# Changing a minibinder for an AraC/XylS-type HTH protein

The target is an HTH araC/xylS-type domain-containing protein from an Acidobacteriota bacterium.

Target sequence: MLWSSRPINTKAFDYYPSLRKVREHFEISYAEPLSLAAAAAIASLEAKHFSKVFRKKVGIGFKEWMDVVRIGKAMDAIQAEYQSLSDIAFAVGFQDLRTFQRAFKEHAHMRPREYRREIMIHLDNPQVV

Starting binder: MDMVEYLKEFDEFLKSASIEELAEIIEALEEKIESGRFDPAMNRIYELFLRRAQKEFEKRKAQ

Here is the predicted structure of the unmutated complex.
Amino acid sequence: MLWSSRPINTKAFDYYPSLRKVREHFEISYAEPLSLAAAAAIASLEAKHFSKVFRKKVGIGFKEWMDVVRIGKAMDAIQAEYQSLSDIAFAVGFQDLRTFQRAFKEHAHMRPREYRREIMIHLDNPQVV
Amino acid sequence: MDMVEYLKEFDEFLKSASIEELAEIIEALEEKIESGRFDPAMNRIYELFLRRAQKEFEKRKAQ
């Protein structure tokens, strides 16, 4: 039943303290912009080296990884309480709804509205209609 | 591949699964989620499947 998704080596964050610092920072501050240069500074690496090491060890680029984190936080927000999808997109750090919807579909393989519907069906309060 | 359609097929499968098959599916999904091999978005998707299987399992236990 597994479909192929992009390979992400999450153990890289356990093995490489410089990358772990970046993950720990972004897991708290995911809603704020984080440039490649700022992330490299957190890792105590030069920006080009950080970018290369991140992709090599984690398996995807740093900017794509940030989207993965933000989409996960968006899914948490959809589960926690009802908000407009626009409000959620901005709350997790996207600058416009269209970009959020595209990233969500790419990483969750369904639209945000579809995910919300599936979550509501499986709460103890049955969906209206 | 459309995930919403896959969930629909899974729902139909659950309706025909035995209670023993439901227990096995639940265990397998719990193992996938606990493995830490998947990114946050995929773990949330597997949680959708898990909750559907758990709901059917509990429904059958109440009968």

All structures and effects on binding here are computed predictions, not measurements.

## L7Y + R52K

Binder Leu7 rests against target Glu118, while binder Arg52 forms a salt bridge with Glu118 and hydrogen-bonds to target His122. Is L7Y + R52K bad news for predicted binding?

Result: Yes. The design fares worse and cannot be placed reliably on the target, so the starting binder remains the running best. Tyrosine's bulk or lysine's shorter reach could be responsible.

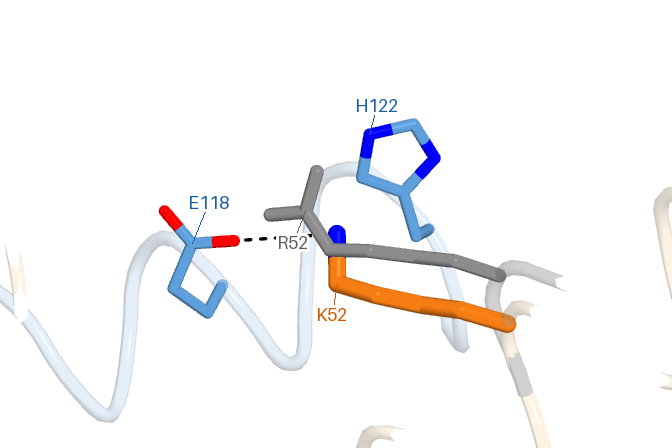
R52K beside target Glu118 and His122, with the old side chain gray, the new one orange and target residues blue. Dashes in these pictures mark polar contacts in a single prediction; some don't hold up in repeat predictions, and the text doesn't count them.

## D11R + K55R

Binder Asp11 has no steady target contact, and Lys55 only grazes target His122. How does D11R + K55R alter predicted recognition of the target?

Result: Recognition improves, and this becomes the running best. Arg11 forms a salt bridge with target Glu118, and Arg55 hydrogen-bonds to the backbone of His122. Replacing a negative charge with a positive one plausibly suits the glutamate, though either change could carry the gain.

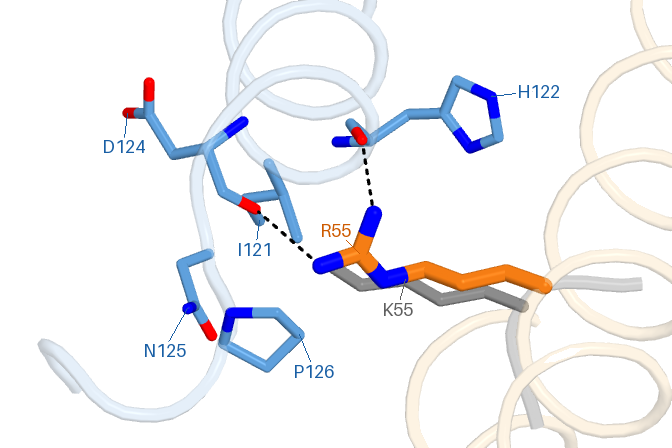
K55R near target Ile121, His122 and Asn125.

## M42H + L48F

Binder Met42 lies against target Ser5 and His109, and Leu48 against target Glu118. Is the M42H + L48F variant predicted to bind more strongly?

Result: No, it appears to bind far more weakly, with no dependable docking, and is dropped. Both changes put rigid rings into the binder's third helix, and histidine may fit poorly where flexible methionine sat.

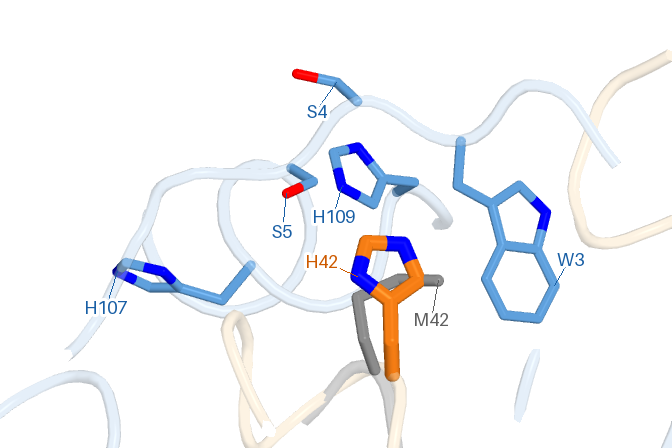
M42H near target Trp3, Ser5 and His109.

## I45A

Binder Ile45 nestles among target Met75, Met110 and Tyr115. Is I45A predicted to be harmful or helpful to the complex?

Result: Very harmful. No convincing complex emerges, and Ile45 stays. Alanine probably leaves this hydrophobic patch unfilled, removing a central anchor.

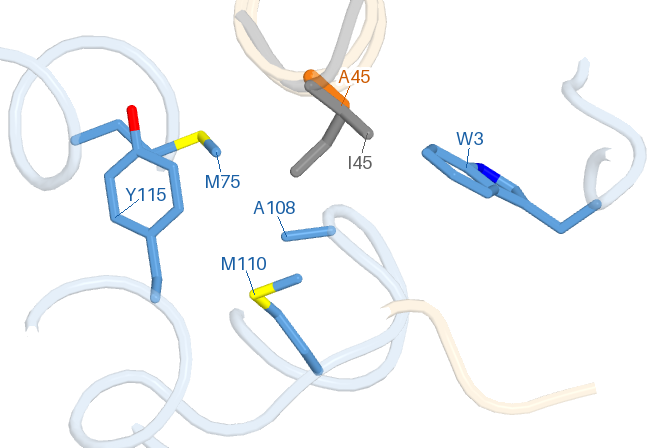
I45A among target Met75, Ala108, Met110 and Tyr115.

## F38Y

Binder Phe38, in a loop, brushes target Arg6, Ile8 and Thr10. Is the modelled interaction likely to be reinforced by F38Y?

Result: No, it is likely left as is, and the running best stands. Tyr38 only skims target Ser5, so the added hydroxyl seems to find no useful partner.

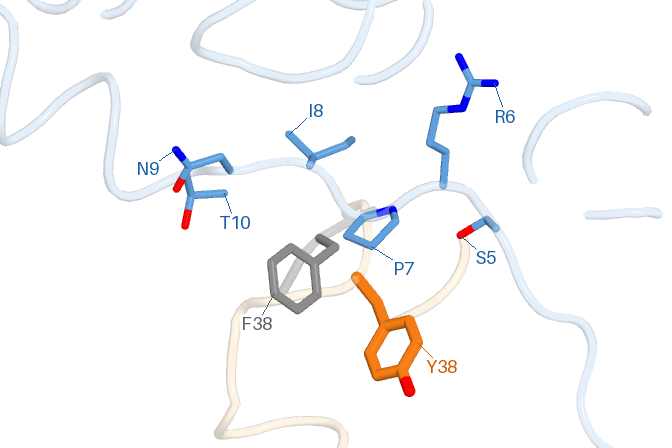
F38Y near target Ser5, Arg6, Ile8 and Thr10.

## A41Y

Binder Ala41, near the start of the third helix, touches target His107. Does A41Y strengthen predicted binding?

Result: No, predicted binding gets much weaker, and the change is discarded. The binder has no clear placement, probably because tyrosine is too large for this space.

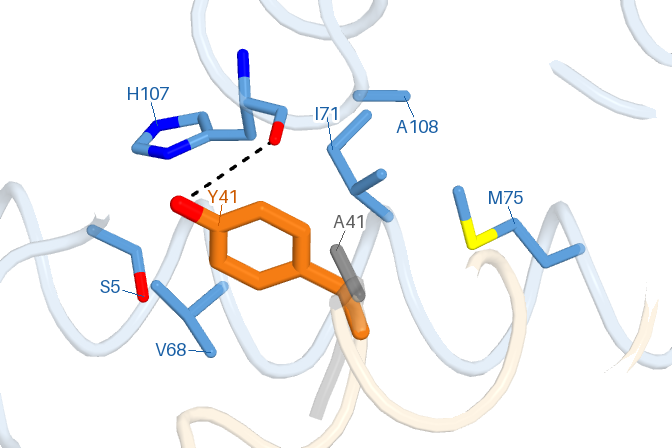
A41Y near target Val68, Ile71, Met75 and His107.

## R44T + L48M

Binder Arg44 lies along target Gly72 and Met75, hydrogen-bonds to the Gly72 backbone and forms a salt bridge with Asp76. Binder Leu48 touches target Glu118. Does R44T + L48M spell trouble for predicted binding?

Result: Yes, the design does worse, its position is uncertain, and it is set aside. Short, neutral threonine cannot replace the salt bridge, a plausible cause, although Met48 may contribute.

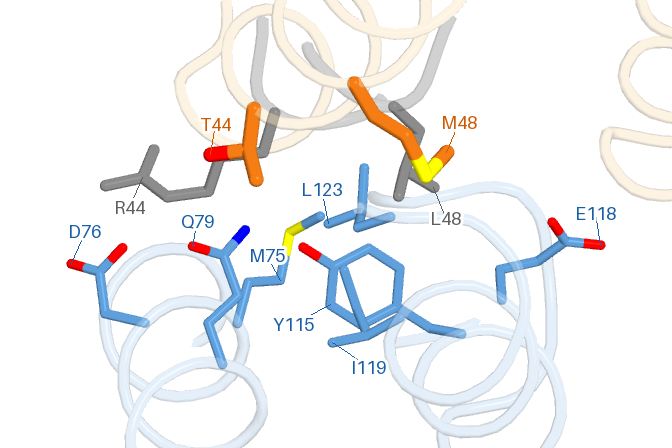
R44T + L48M near target Met75, Asp76, Tyr115 and Glu118.

## M3Q + R52I

Binder Met3 sits against target Trp3, His109 and Met110. Binder Arg52 has a salt bridge and hydrogen bonds involving target Glu118 and His122. What does M3Q + R52I do to predicted recognition?

Result: Recognition worsens, so neither change is kept. Gln3 retains His109 and Met110 and gains a backbone hydrogen bond with His109, but loses Trp3. Ile52 merely leans on His122. Lost hydrophobic contact at position 3 or lost polar bonds at 52 could explain the decline.

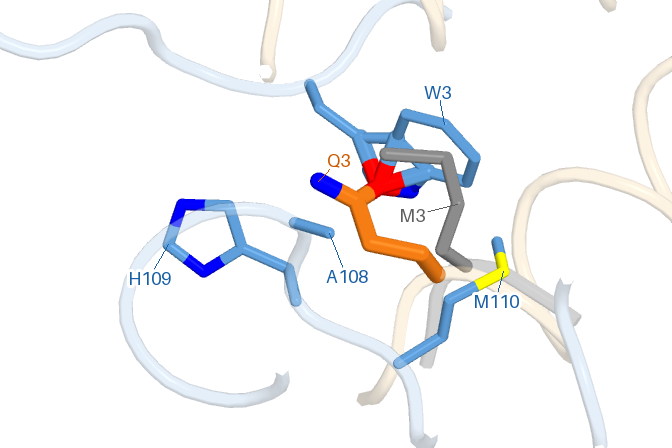
M3Q beside target Trp3, His109 and Met110.

## A41P + L48Y

Binder Ala41 contacts target His107, and Leu48 contacts target Glu118. Is the A41P + L48Y variant expected to bind more strongly?

Result: No, it appears comparable, and the running best is unchanged. Pro41 adds contact with target Val68 and Ile71, while Tyr48 shifts to Ile119 and His122. Binder Ile45 loses target Tyr115, so gains and losses may cancel.

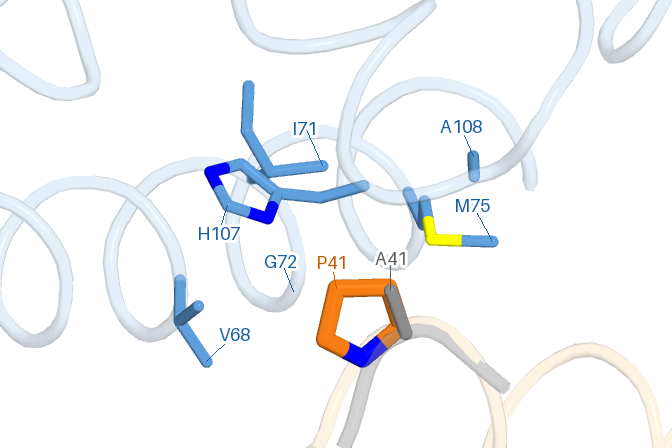
A41P near target Val68, Ile71 and His107.

## A41P

Here binder Ala41, next to target His107, changes while Leu48 stays. Is A41P alone predicted to harm or help the complex?

Result: It helps, and joins the running best. Pro41 meets target Val68, Ile71, Gly72 and His107. Its compact ring probably fills space that alanine leaves open and tyrosine overcrowds, and proline is well tolerated in a helix's first turn. By comparison, Tyr48 seems to have offset this benefit in the previous design.

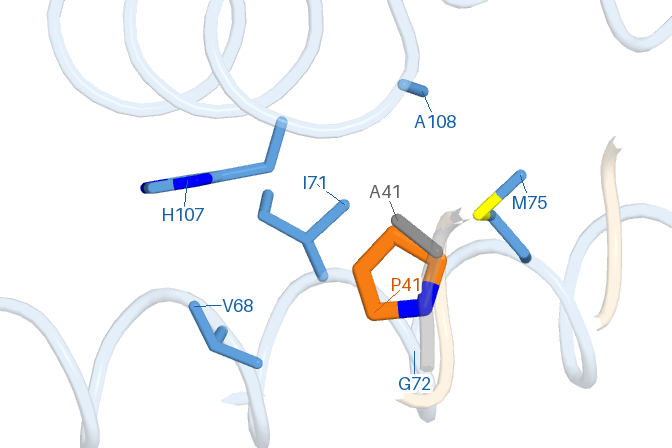
A41P with target Val68, Ile71, Gly72 and His107.

## M3Y + L48K

Binder Met3 touches target Trp3, His109 and Met110, while Leu48 now lies among target Tyr115, Glu118 and Ile119. Is M3Y + L48K likely to reinforce the modelled interaction?

Result: No, it is likely undermined badly. The design lacks a trustworthy bound arrangement and is dropped. Tyrosine may crowd its site, or lysine's charge may sit poorly against Tyr115 and Ile119 despite the nearby glutamate.

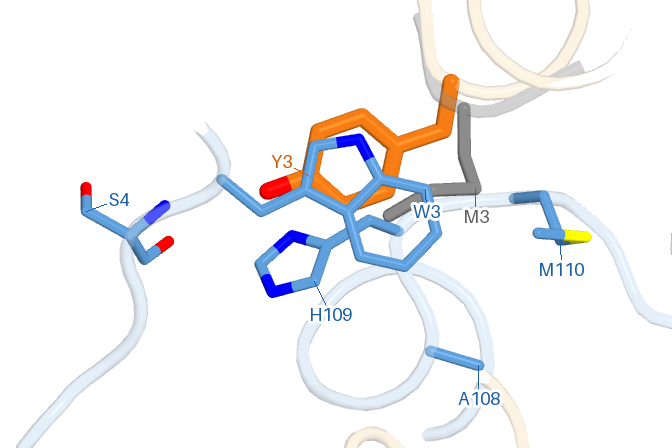
M3Y near target Trp3, His109 and Met110.

## M1S + D39S

Binder Met1 makes no lasting target contact, and loop residue Asp39 sits against target Ile8 and Val68. Does M1S + D39S strengthen predicted binding?

Result: Yes, and both changes enter the running best. Ser1 still has no steady partner, and Ser39 hardly reaches Ile8 and Val68. Elsewhere, binder Pro41 gains target Met75 and Ile45 regains Tyr115. Removing a charge from beside hydrophobic residues may let the helix settle better, but Ser39 is not tested alone.

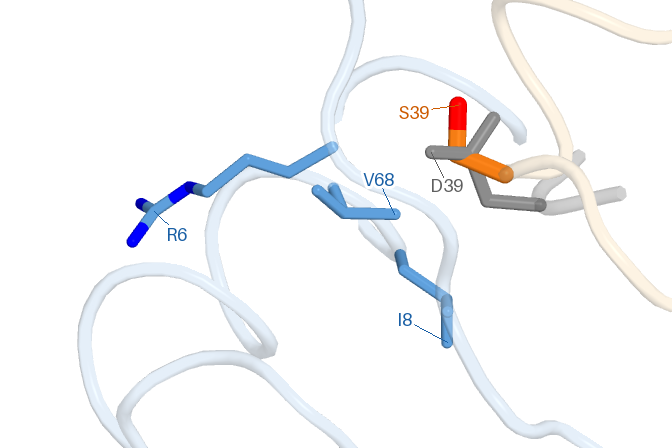
D39S near target Arg6, Ile8 and Val68.

## G36F + F38L

Binder Gly36 hydrogen-bonds through its backbone to target Thr10, which binder Phe38 lightly touches. Is G36F + F38L bad news for predicted binding?

Result: Yes, it fares worse and is not kept. The hydrogen bond survives and Leu38 still grazes Thr10, so the local contacts do not explain the decline. Binder Pro41 loses target Met75, perhaps because the altered loop shifts the helix.

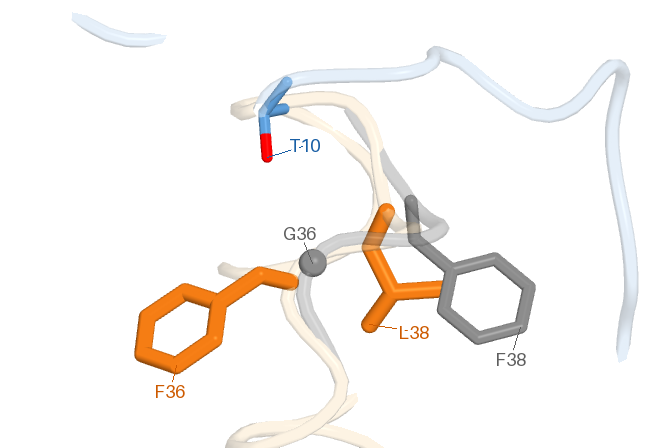
G36F + F38L beside target Thr10.

## Y6H

Binder Tyr6, in the first helix, rests on target Trp3. How does Y6H alter predicted recognition?

Result: Recognition is essentially unchanged, and Tyr6 stays. His6 also rests on Trp3, suggesting that a smaller ring serves about equally well.

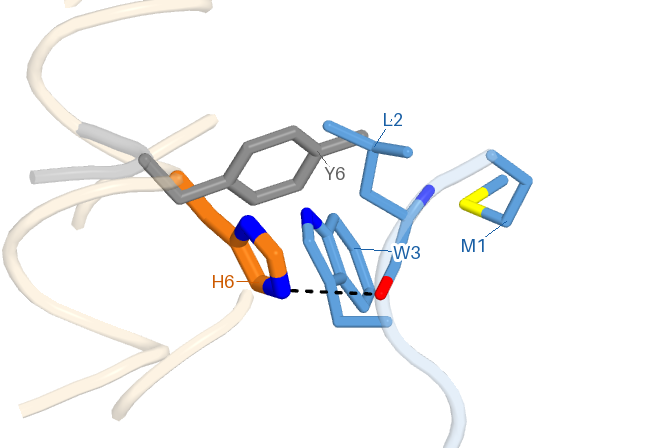
Y6H near target Met1, Leu2 and Trp3.

## Y6H + A28E

Binder Tyr6 contacts target Trp3, whereas Ala28, in the second helix, has no steady target partner. Is the Y6H + A28E variant predicted to bind more strongly?

Result: No, it appears comparable and is not adopted. His6 now touches target Leu2, and Glu28 remains out of contact, which probably explains why its charge matters little.

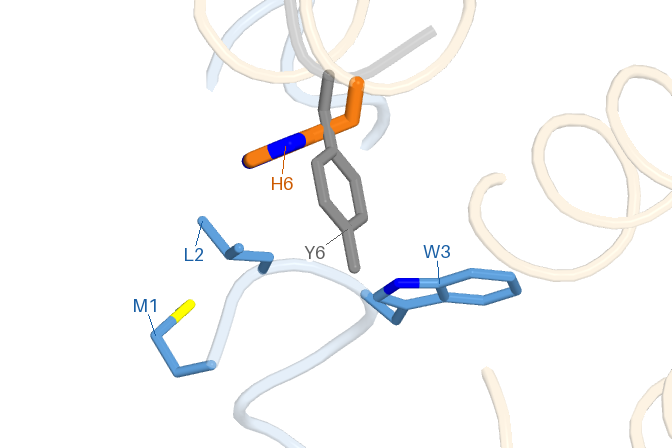
Y6H, from the paired change, near target Met1, Leu2 and Trp3.

## L7K + M42Q

Binder Leu7 lies against target Glu118, and Met42 against target Trp3 and His109. Is L7K + M42Q expected to be harmful or helpful?

Result: Very harmful. No reliable complex is predicted, and the pair is discarded. Both changes make hydrophobic positions polar, which may cost more than any attraction between lysine and Glu118 repays.

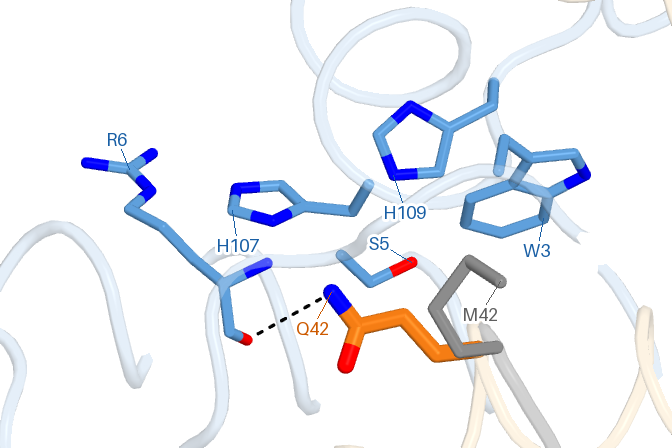
M42Q near target Trp3, Ser5 and His109.

## L48F + R52V

Binder Leu48 contacts target Tyr115, Glu118 and Ile119. Binder Arg52 forms a salt bridge with Glu118 and hydrogen-bonds to its backbone. Is the modelled interaction likely to be reinforced by L48F + R52V?

Result: No, it is likely left as is, and the running best stands. Phe48 trades Tyr115 for target His122, which Val52 only brushes. The Arg52 salt bridge thus seems dispensable in this setting. Tolerance of Phe48 also points toward His42 in the earlier M42H + L48F design, though the surrounding sequence differs.

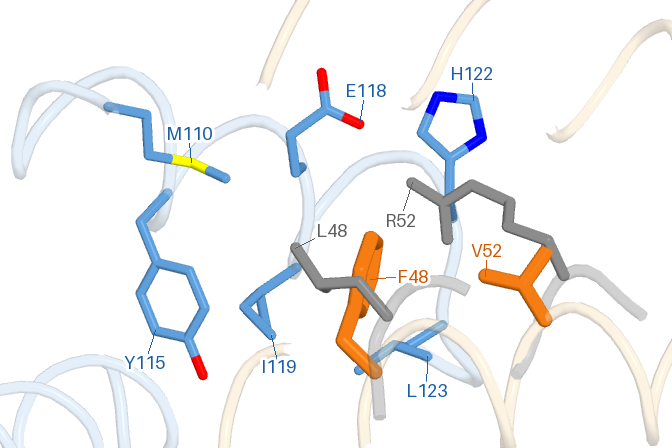
L48F + R52V near target Tyr115, Glu118, Ile119 and His122.

## The best design and what the target wants

The best design carries M1S + D11R + D39S + A41P + K55R. Its modelled interface is confident, and its predicted binding is far better than the starting binder's.

Final binder: SDMVEYLKEFREFLKSASIEELAEIIEALEEKIESGRFSPPMNRIYELFLRRAQREFEKRKAQ

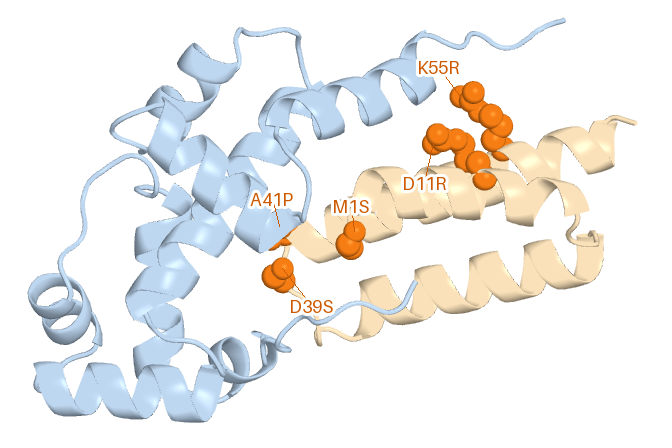
The whole final complex, with the target pale blue, the binder pale orange and side chains that differ from the start as orange spheres.

The predictions favor a hydrophobic center on the binder's third helix. Ile45 covers target Met75, Ala108, Met110 and Tyr115, and compact Pro41 fits against Val68, Ile71, Gly72, Met75 and His107. The clearest things to avoid are shrinking position 45 to alanine and enlarging position 41 to tyrosine.

Around this center, the predictions favor keeping binder Met3 and Met42 against target Trp3 and His109, Leu7 against Glu118, and Leu48 against Tyr115 and Ile119. Every design with a polar or charged replacement at 3, 7 or 42 fares worse, as does the one with Lys48, though all involve paired changes. Aromatic rings at 48 can be tolerated but show no advantage.

At the edges, the predictions favor arginines: binder Arg44 for target Asp76, Arg11 for Glu118 and Arg55 for His122. Arg52 also pairs with Glu118 but appears replaceable alongside Phe48. In the loop, the best design keeps Gly36 and Phe38 and has small, neutral Ser39. The changes Y6H, A28E and F38Y make little predicted difference.